The chemical problem at this site was how to grip a largely helical surface crowded with glutamates and lysines, with only a few hydrophobic side chains between them. Covering charged groups strips away their water, so a binder has to offer polar partners while finding enough nonpolar surface to bury. The target was a bacterial DUF465 domain-containing protein, and the binder an antibody Fv. Every structure here was predicted, and all statements about binding were inferred from those models without any measurement.

Target sequence: MPDKELIARLMKENEEFRVLREEHLEFERQIEALKKRKPRGDSTHFEIETIKKKKLKGKDKMEVILTKYR

Starting Fv: VH: QVQLVQSGGGVVQPRRSLRLSCAASGFTFSDYFMHWVRQAPGKGLEWVAVIFFSNVSQYYADSVKGRFTVSRDNSKNTLYLQMNSLRAEDTSVYYCARPYGDDGVGYQSLIPLDTWGQGTLVTVSS VL: QPVLTQPPSASGSPGQRVTISCSGSSSDFGSSYVNWYQQLPGTAPKLLIYSNNNRASGVPDRFSGSKSGTSASLAISGLQSEDEAVYYCAARNPKKEFQWVFGGGTKLTVL

Predicted complex (target, then binder):
């Protein structure tokens, strides 16, 4: 099953996958909002990098789930 | 030791405002989503709001949307609930709560609330 | 608005087994994990069971959870007087992101 179709199915049928994907999109929104702030950027840069690490961890968990269905 | 200590409740008139505070200790506050849950006297639990790791993203129950604002100050390890345009039906004990998680990242939206504050009573009456 | 329905009360004698049900109003709860909270009088809720059947840290093994379809159950065996409390089921709102739905609660009386 192509990944695009598998993702669509899991969004409907698997709460763990659905929540991880919703969280991933939310982290992307947070990163974009933080990039728009105009301070001297050291704490903002650290905050963005922290969210990127969390986003990557969620992506890894989603990949584990996808692998079970491939 | 993970703790959430609440303050800021009281008796207020309808259509007035009140701000609740929830002070966190014993964990890396900025790594956790934070929630508000309320309980009307003699009634059940009602989920109110969630805030993510910063003040960028929040979600609200329909019953409070547009009137309540959840915020956080990560430098003070403190969660806030600003309650505006209060109504009699907002009378409740308000709890802050932290999601369950081993490392505080990745699964917080899935796993339920494992640490709760002691609760703060808000009474809205004329 | 999705609803989780619980009986308003339950009772049992010390040493007996009691079960508390939780029924979802929508078929979409079929894929939802169900969690259980205990609220002792005058205290904040305490997590008992997460993800249908996993006990939270420090919860005795006489508490157990199960789920079939849109219905979930909390079982308490070896009932003790300190189990007298209100029990809530909870699940993620299947229609809205990042939100919890609680059942109405079941007041357990130990006779």

HC and LC denote the antibody's heavy and light chains, each numbered sequentially rather than by an antibody scheme.

## Variant 1: two HC tyrosines

The mutations were Y to D at HC position 59 and Y to W at HC position 107, and predicted binding was far weaker than for the starting design. HC Y59 had hydrogen-bonded to target E26, while HC Y107 had rested against target L20 and K61. The variant could not be placed reliably. Aspartate may have repelled the glutamate, or tryptophan may have been too bulky.

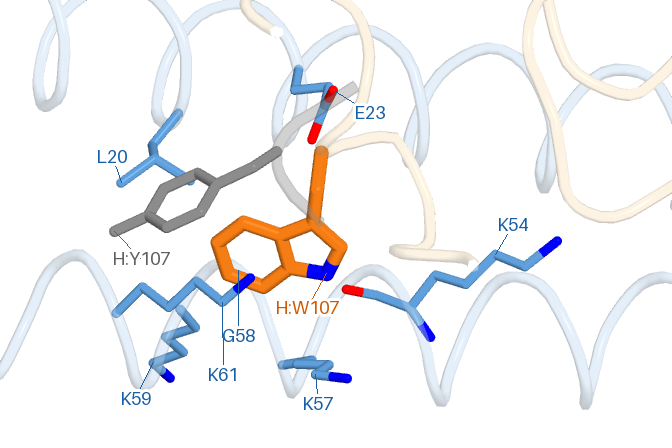
Y to W at HC position 107, overlaid on the earlier pose near target L20 and K61, with the old side chain gray, the new one orange and target residues blue. Here and below, any dashes link polar atoms that lie close in one sampled model; some don't hold up in repeat predictions, and the text doesn't count them.

## Variant 2: HC 53 and 105

With F to D at HC position 53 and V to Y at HC position 105, computed binding went down sharply. HC F53 had lain against target F27 and K54, and HC V105 against target K54 and K57. Lysines offer a hydrocarbon stem as well as a charge, which suits such nonpolar partners. No dependable pose emerged, but placing a carboxylate beside target F27 was one plausible cost.

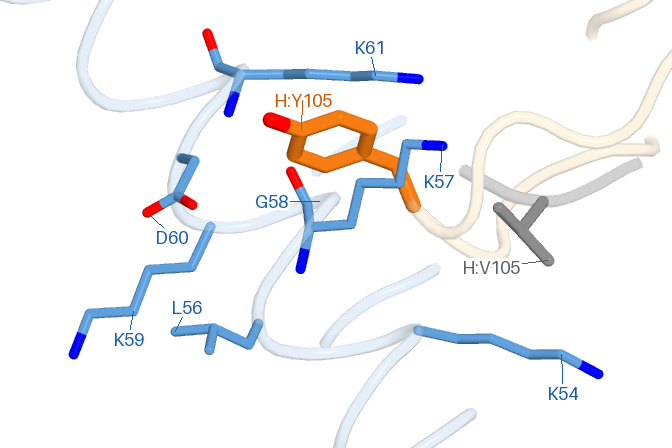
V to Y at HC position 105, overlaid on the earlier pose near target K54, K57 and K61.

## Variant 3: HC 53 and LC 32

Pairing F to Y at HC position 53 with S to L at LC position 32 made the modelled interaction weaker. The first mutation added a hydroxyl to the ring beside target F27, and the second enlarged a residue that had only grazed target E15. Either might have fitted poorly, but the new pose was too uncertain to tell.

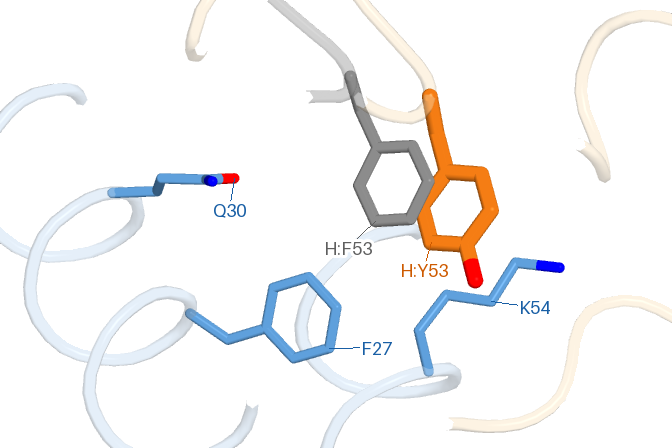
F to Y at HC position 53, with target F27, Q30 and K54.

## Variant 4: three CDR-H3 positions

This variant combined G to L at HC position 106, Y to L at HC position 107 and S to F at HC position 109. Predicted binding was much weaker. In the current lead, HC G106 brushed target L20 and E23, HC Y107 covered target L20 and K61, and HC S109 held target E23 through backbone and side-chain hydrogen bonds. Phenylalanine cannot replace a hydroxyl's bond, a possible explanation that could not be checked without a reliable pose.

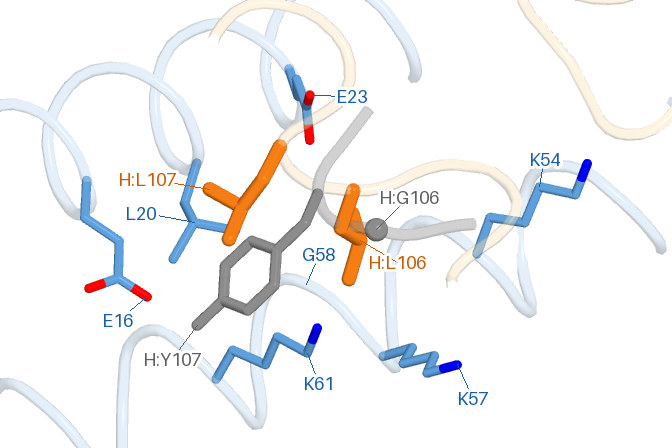
Y to L at HC position 107 and G to L at HC position 106, near target L20, E23 and K61.

## Variant 5: aliphatic swaps on both chains

Next came F to L at HC position 53, L to I at HC position 110 and Y to L at LC position 33, which left computed binding about the same. HC L53 still met target F27 and K54. HC I110 kept target E16 and V19 while trading E15 for L20, and LC S31 gained contact with target E13. LC L33 preserved the backbone hydrogen bond to target E15, which evidently needed no aromatic ring. The starting design remained the current lead.

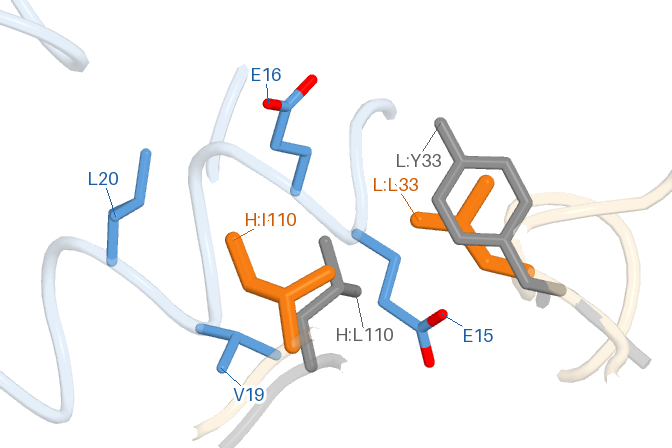
L to I at HC position 110 and Y to L at LC position 33, with target E15, E16, V19 and L20.

## Variant 6: HC 111 and LC 99

After I to M at HC position 111 and Q to T at LC position 99, the modelled interaction got stronger. Neither position touched the target consistently, before or after. Elsewhere, LC R92 gained a salt bridge to target E15, HC V105 a backbone hydrogen bond to target K61, and LC S31 contact with target E13. HC F33 lost its packing against target E23 and F27, as did HC Y107 against target L20.

The effect was probably indirect, perhaps through a shift in CDR-H3 and CDR-L3. Both mutations were carried forward into the current lead.

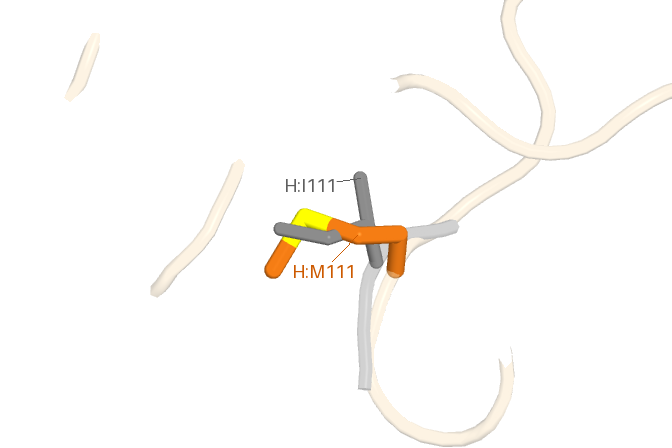
I to M at HC position 111, with no target residue close enough to be drawn.

## Variant 7: HC 57, 106 and 109

The mutations were S to K at HC position 57, G to N at HC position 106 and S to I at HC position 109. Computed binding went down steeply. HC S57 had hydrogen-bonded to target E26 and touched Q30, while HC S109 had bonded to target E23. Although lysine looks attractive beside glutamate, no convincing complex formed in the model. Losing two compact hydrogen-bond donors may have outweighed any charge benefit.

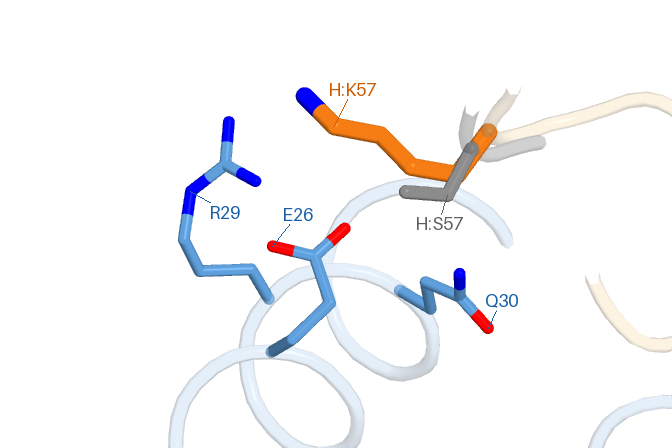
S to K at HC position 57, with target E26, R29 and Q30.

## Variant 8: two HC serines

Predicted binding was far weaker with S to H at HC position 57 and S to R at HC position 109. Both replacements can donate hydrogen bonds, as the serines had to target E26 and E23, yet the variant found no trustworthy pose. This suggested that size and geometry mattered at one or both positions, beyond simply being polar.

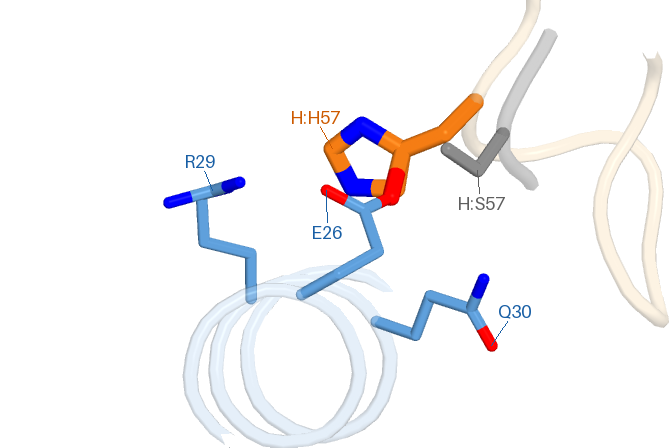
S to H at HC position 57, with target E26, R29 and Q30.

## Variant 9: two lysines and a tyrosine

Combining F to K at HC position 52, Y to K at LC position 33 and E to Y at LC position 97 made the modelled interaction much weaker. HC K52 formed a salt bridge with target E23 but gave up the ring's contacts with target E26 and F27. LC K33 kept the backbone bond to target E15, and LC Y97 lay against target E22 without the former charge repulsion.

HC V105 also lost its bond to target K61, and LC R92 its packing against target E15. The better charge match apparently could not repay these losses.

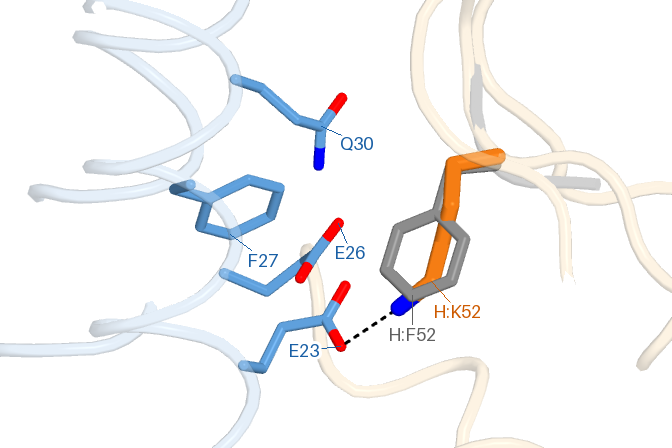
F to K at HC position 52, with target E23, E26, F27 and Q30.

## Variant 10: HC 33 and CDR-L3

This variant carried F to A at HC position 33, K to I at LC position 95 and E to S at LC position 97. Computed binding went up. LC E97 had held a negative charge close to target E22, whereas serine hydrogen-bonded to it. HC F33 had only skimmed target E23, and neither its alanine replacement nor either residue at LC position 95 made lasting contact.

HC F52 also reached target Q30, HC V56 reached target A33, and HC D31 gained a backbone hydrogen bond to target K54, though HC S109 lost packing against target E23. Turning repulsion into a hydrogen bond was a plausible contributor, but no mutation was tested alone. All three joined the current lead.

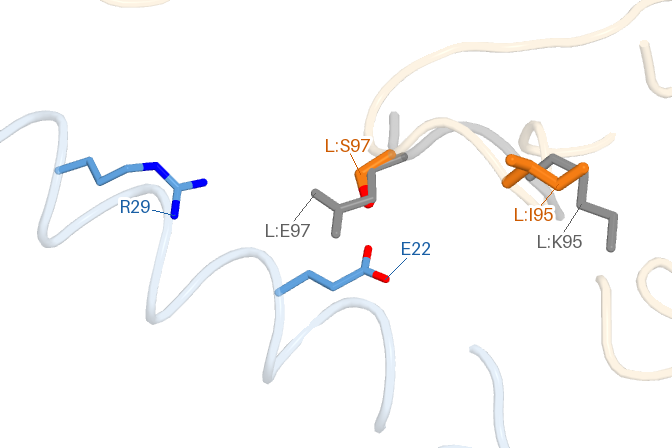
E to S at LC position 97 and K to I at LC position 95, with target E22 and R29.

## Variant 11: LC 30 and 54

Introducing G to R at LC position 30 and N to K at LC position 54 left predicted binding essentially unchanged. Neither position engaged the target steadily in either form, so the added positive charges seemed to lack partners. They were not kept.

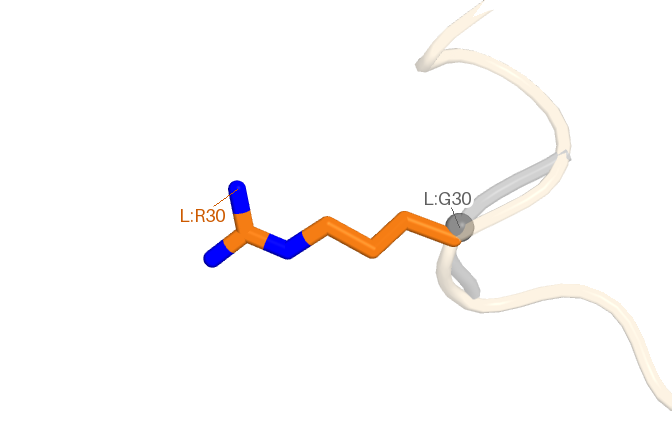
G to R at LC position 30, with no target residue near enough to appear.

## Variant 12: position 54 on each chain

With S to T at HC position 54 and N to K at LC position 54, the modelled interaction held about level. Threonine touched target E47 as serine had, and the LC lysine again found no partner. HC D31 gained a salt bridge to target K54 and HC S109 regained packing against target E23, without evident benefit. The current lead stood.

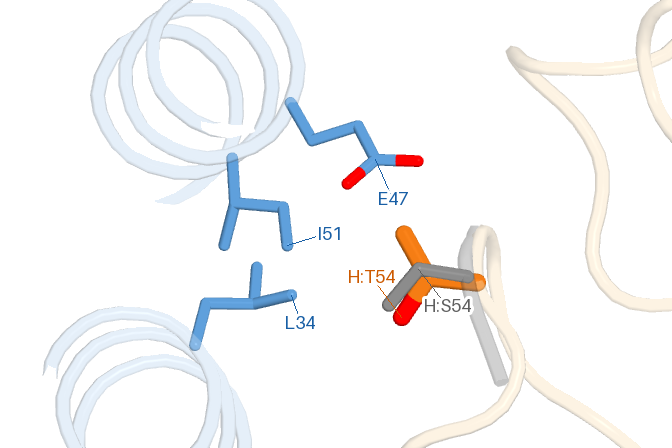
S to T at HC position 54, with target L34, E47 and I51.

## Variant 13: HC 54 and LC 30

Computed binding hardly moved when S to T at HC position 54 accompanied G to R at LC position 30. Threonine again met target E47, while arginine stayed out of the interface. At target E23, packing from HC S109 returned and a backbone hydrogen bond from HC Q108 disappeared. Neither mutation was retained.

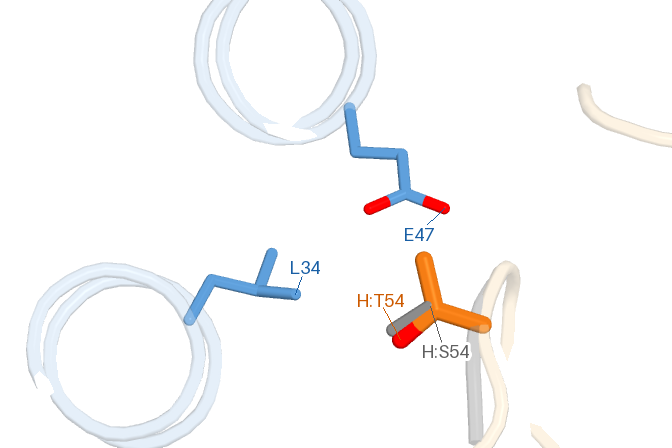
S to T at HC position 54, with target L34 and E47.

## Variant 14: two CDR-H3 glycines

Changing G to S at HC position 104 and G to F at HC position 106 gave about the same predicted binding. HC F106 spread across target L20, K54, K57, G58 and K61, far more than glycine had reached. However, HC position 104 lost its backbone hydrogen bond to target K54, and HC V105 and Y107 lost contact with target K57 and K61, respectively. The ring seemed mostly to take over its neighbours' work, and the current lead was kept.

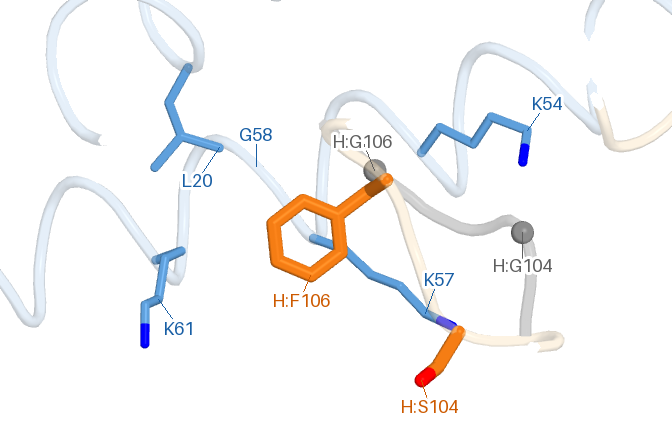
G to F at HC position 106 and G to S at HC position 104, with target L20, K54, K57 and K61.

## Variant 15: HC 53, 54 and 107

The mutations were F to L at HC position 53, S to R at HC position 54 and Y to N at HC position 107. The modelled interaction got far weaker. HC L53 kept target K54 but lost F27 and I51, HC N107 no longer covered target L20 and K61, and HC F52 came away from target F27 and Q30.

New salt bridges, from HC R54 to target E47 and HC D31 to target K54, did not compensate. Because HC L53 had been tolerated in variant 5, the other mutations or the changed background probably contributed.

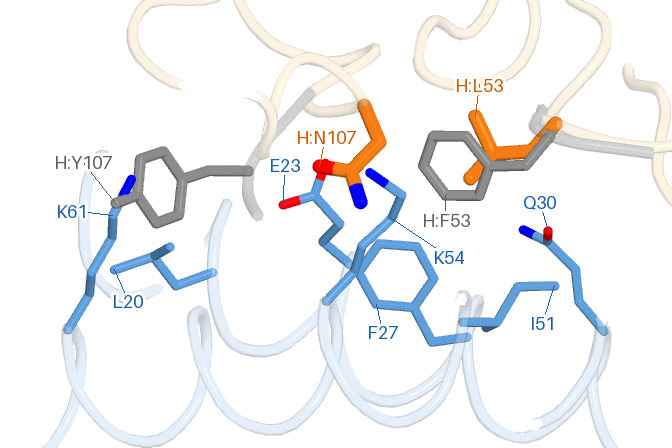
F to L at HC position 53 and Y to N at HC position 107, with target L20, F27, I51, K54 and K61.

## Variant 16: LC 31 and 98

With S to T at LC position 31 and F to E at LC position 98, computed binding went down a long way. LC S31 had hydrogen-bonded to target R18 and the backbone of target K12, while LC F98 had lain across target E22, E23 and E26. The new pose was unreliable, but a fourth carboxylate among three glutamates would likely be repelled.

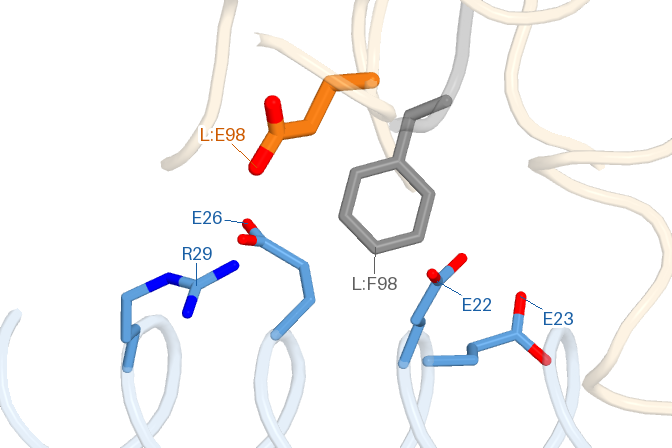
F to E at LC position 98, with target E22, E23, E26 and R29.

## The resulting design

Variant 10 was the best overall, with far stronger predicted binding than the start. Its HC carried F to A at position 33 and I to M at position 111. Its LC carried K to I at position 95, E to S at position 97 and Q to T at position 99.

Final Fv: VH: QVQLVQSGGGVVQPRRSLRLSCAASGFTFSDYAMHWVRQAPGKGLEWVAVIFFSNVSQYYADSVKGRFTVSRDNSKNTLYLQMNSLRAEDTSVYYCARPYGDDGVGYQSLMPLDTWGQGTLVTVSS VL: QPVLTQPPSASGSPGQRVTISCSGSSSDFGSSYVNWYQQLPGTAPKLLIYSNNNRASGVPDRFSGSKSGTSASLAISGLQSEDEAVYYCAARNPIKSFTWVFGGGTKLTVL

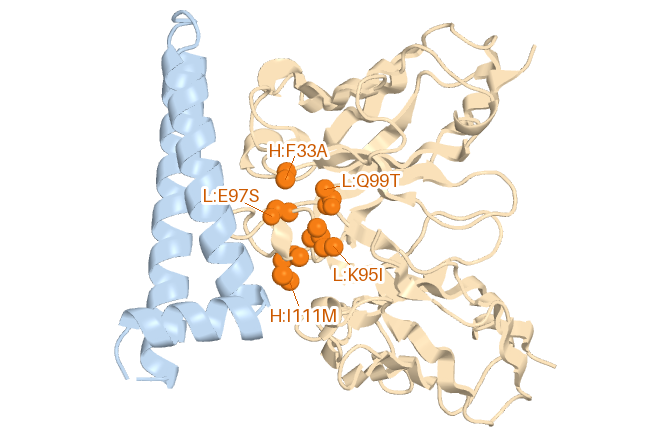
The whole final complex, with the target pale blue, the binder pale orange and side chains that differ from the start as orange spheres.

The predictions favored nonpolar cover over the target's hydrophobic patches and lysine stems: HC F52 and F53 around target F27, HC V56 by target A33 and L34, HC Y107 over target L20 and K61, and HC L110 on target V19. Along the acidic stretch they favored hydroxyl donors, with HC S57 and Y59 at target E26, HC S109 at target E23 and LC S97 at target E22. LC F98 supplied an uncharged ring there, and LC R92 bridged target E15 and E22.

Because mutations always came in groups, the warnings are inferences. The models argued against acidic residues facing the glutamates, bulky replacements for HC S57 and S109, and giving up aromatic packing to gain salt bridges.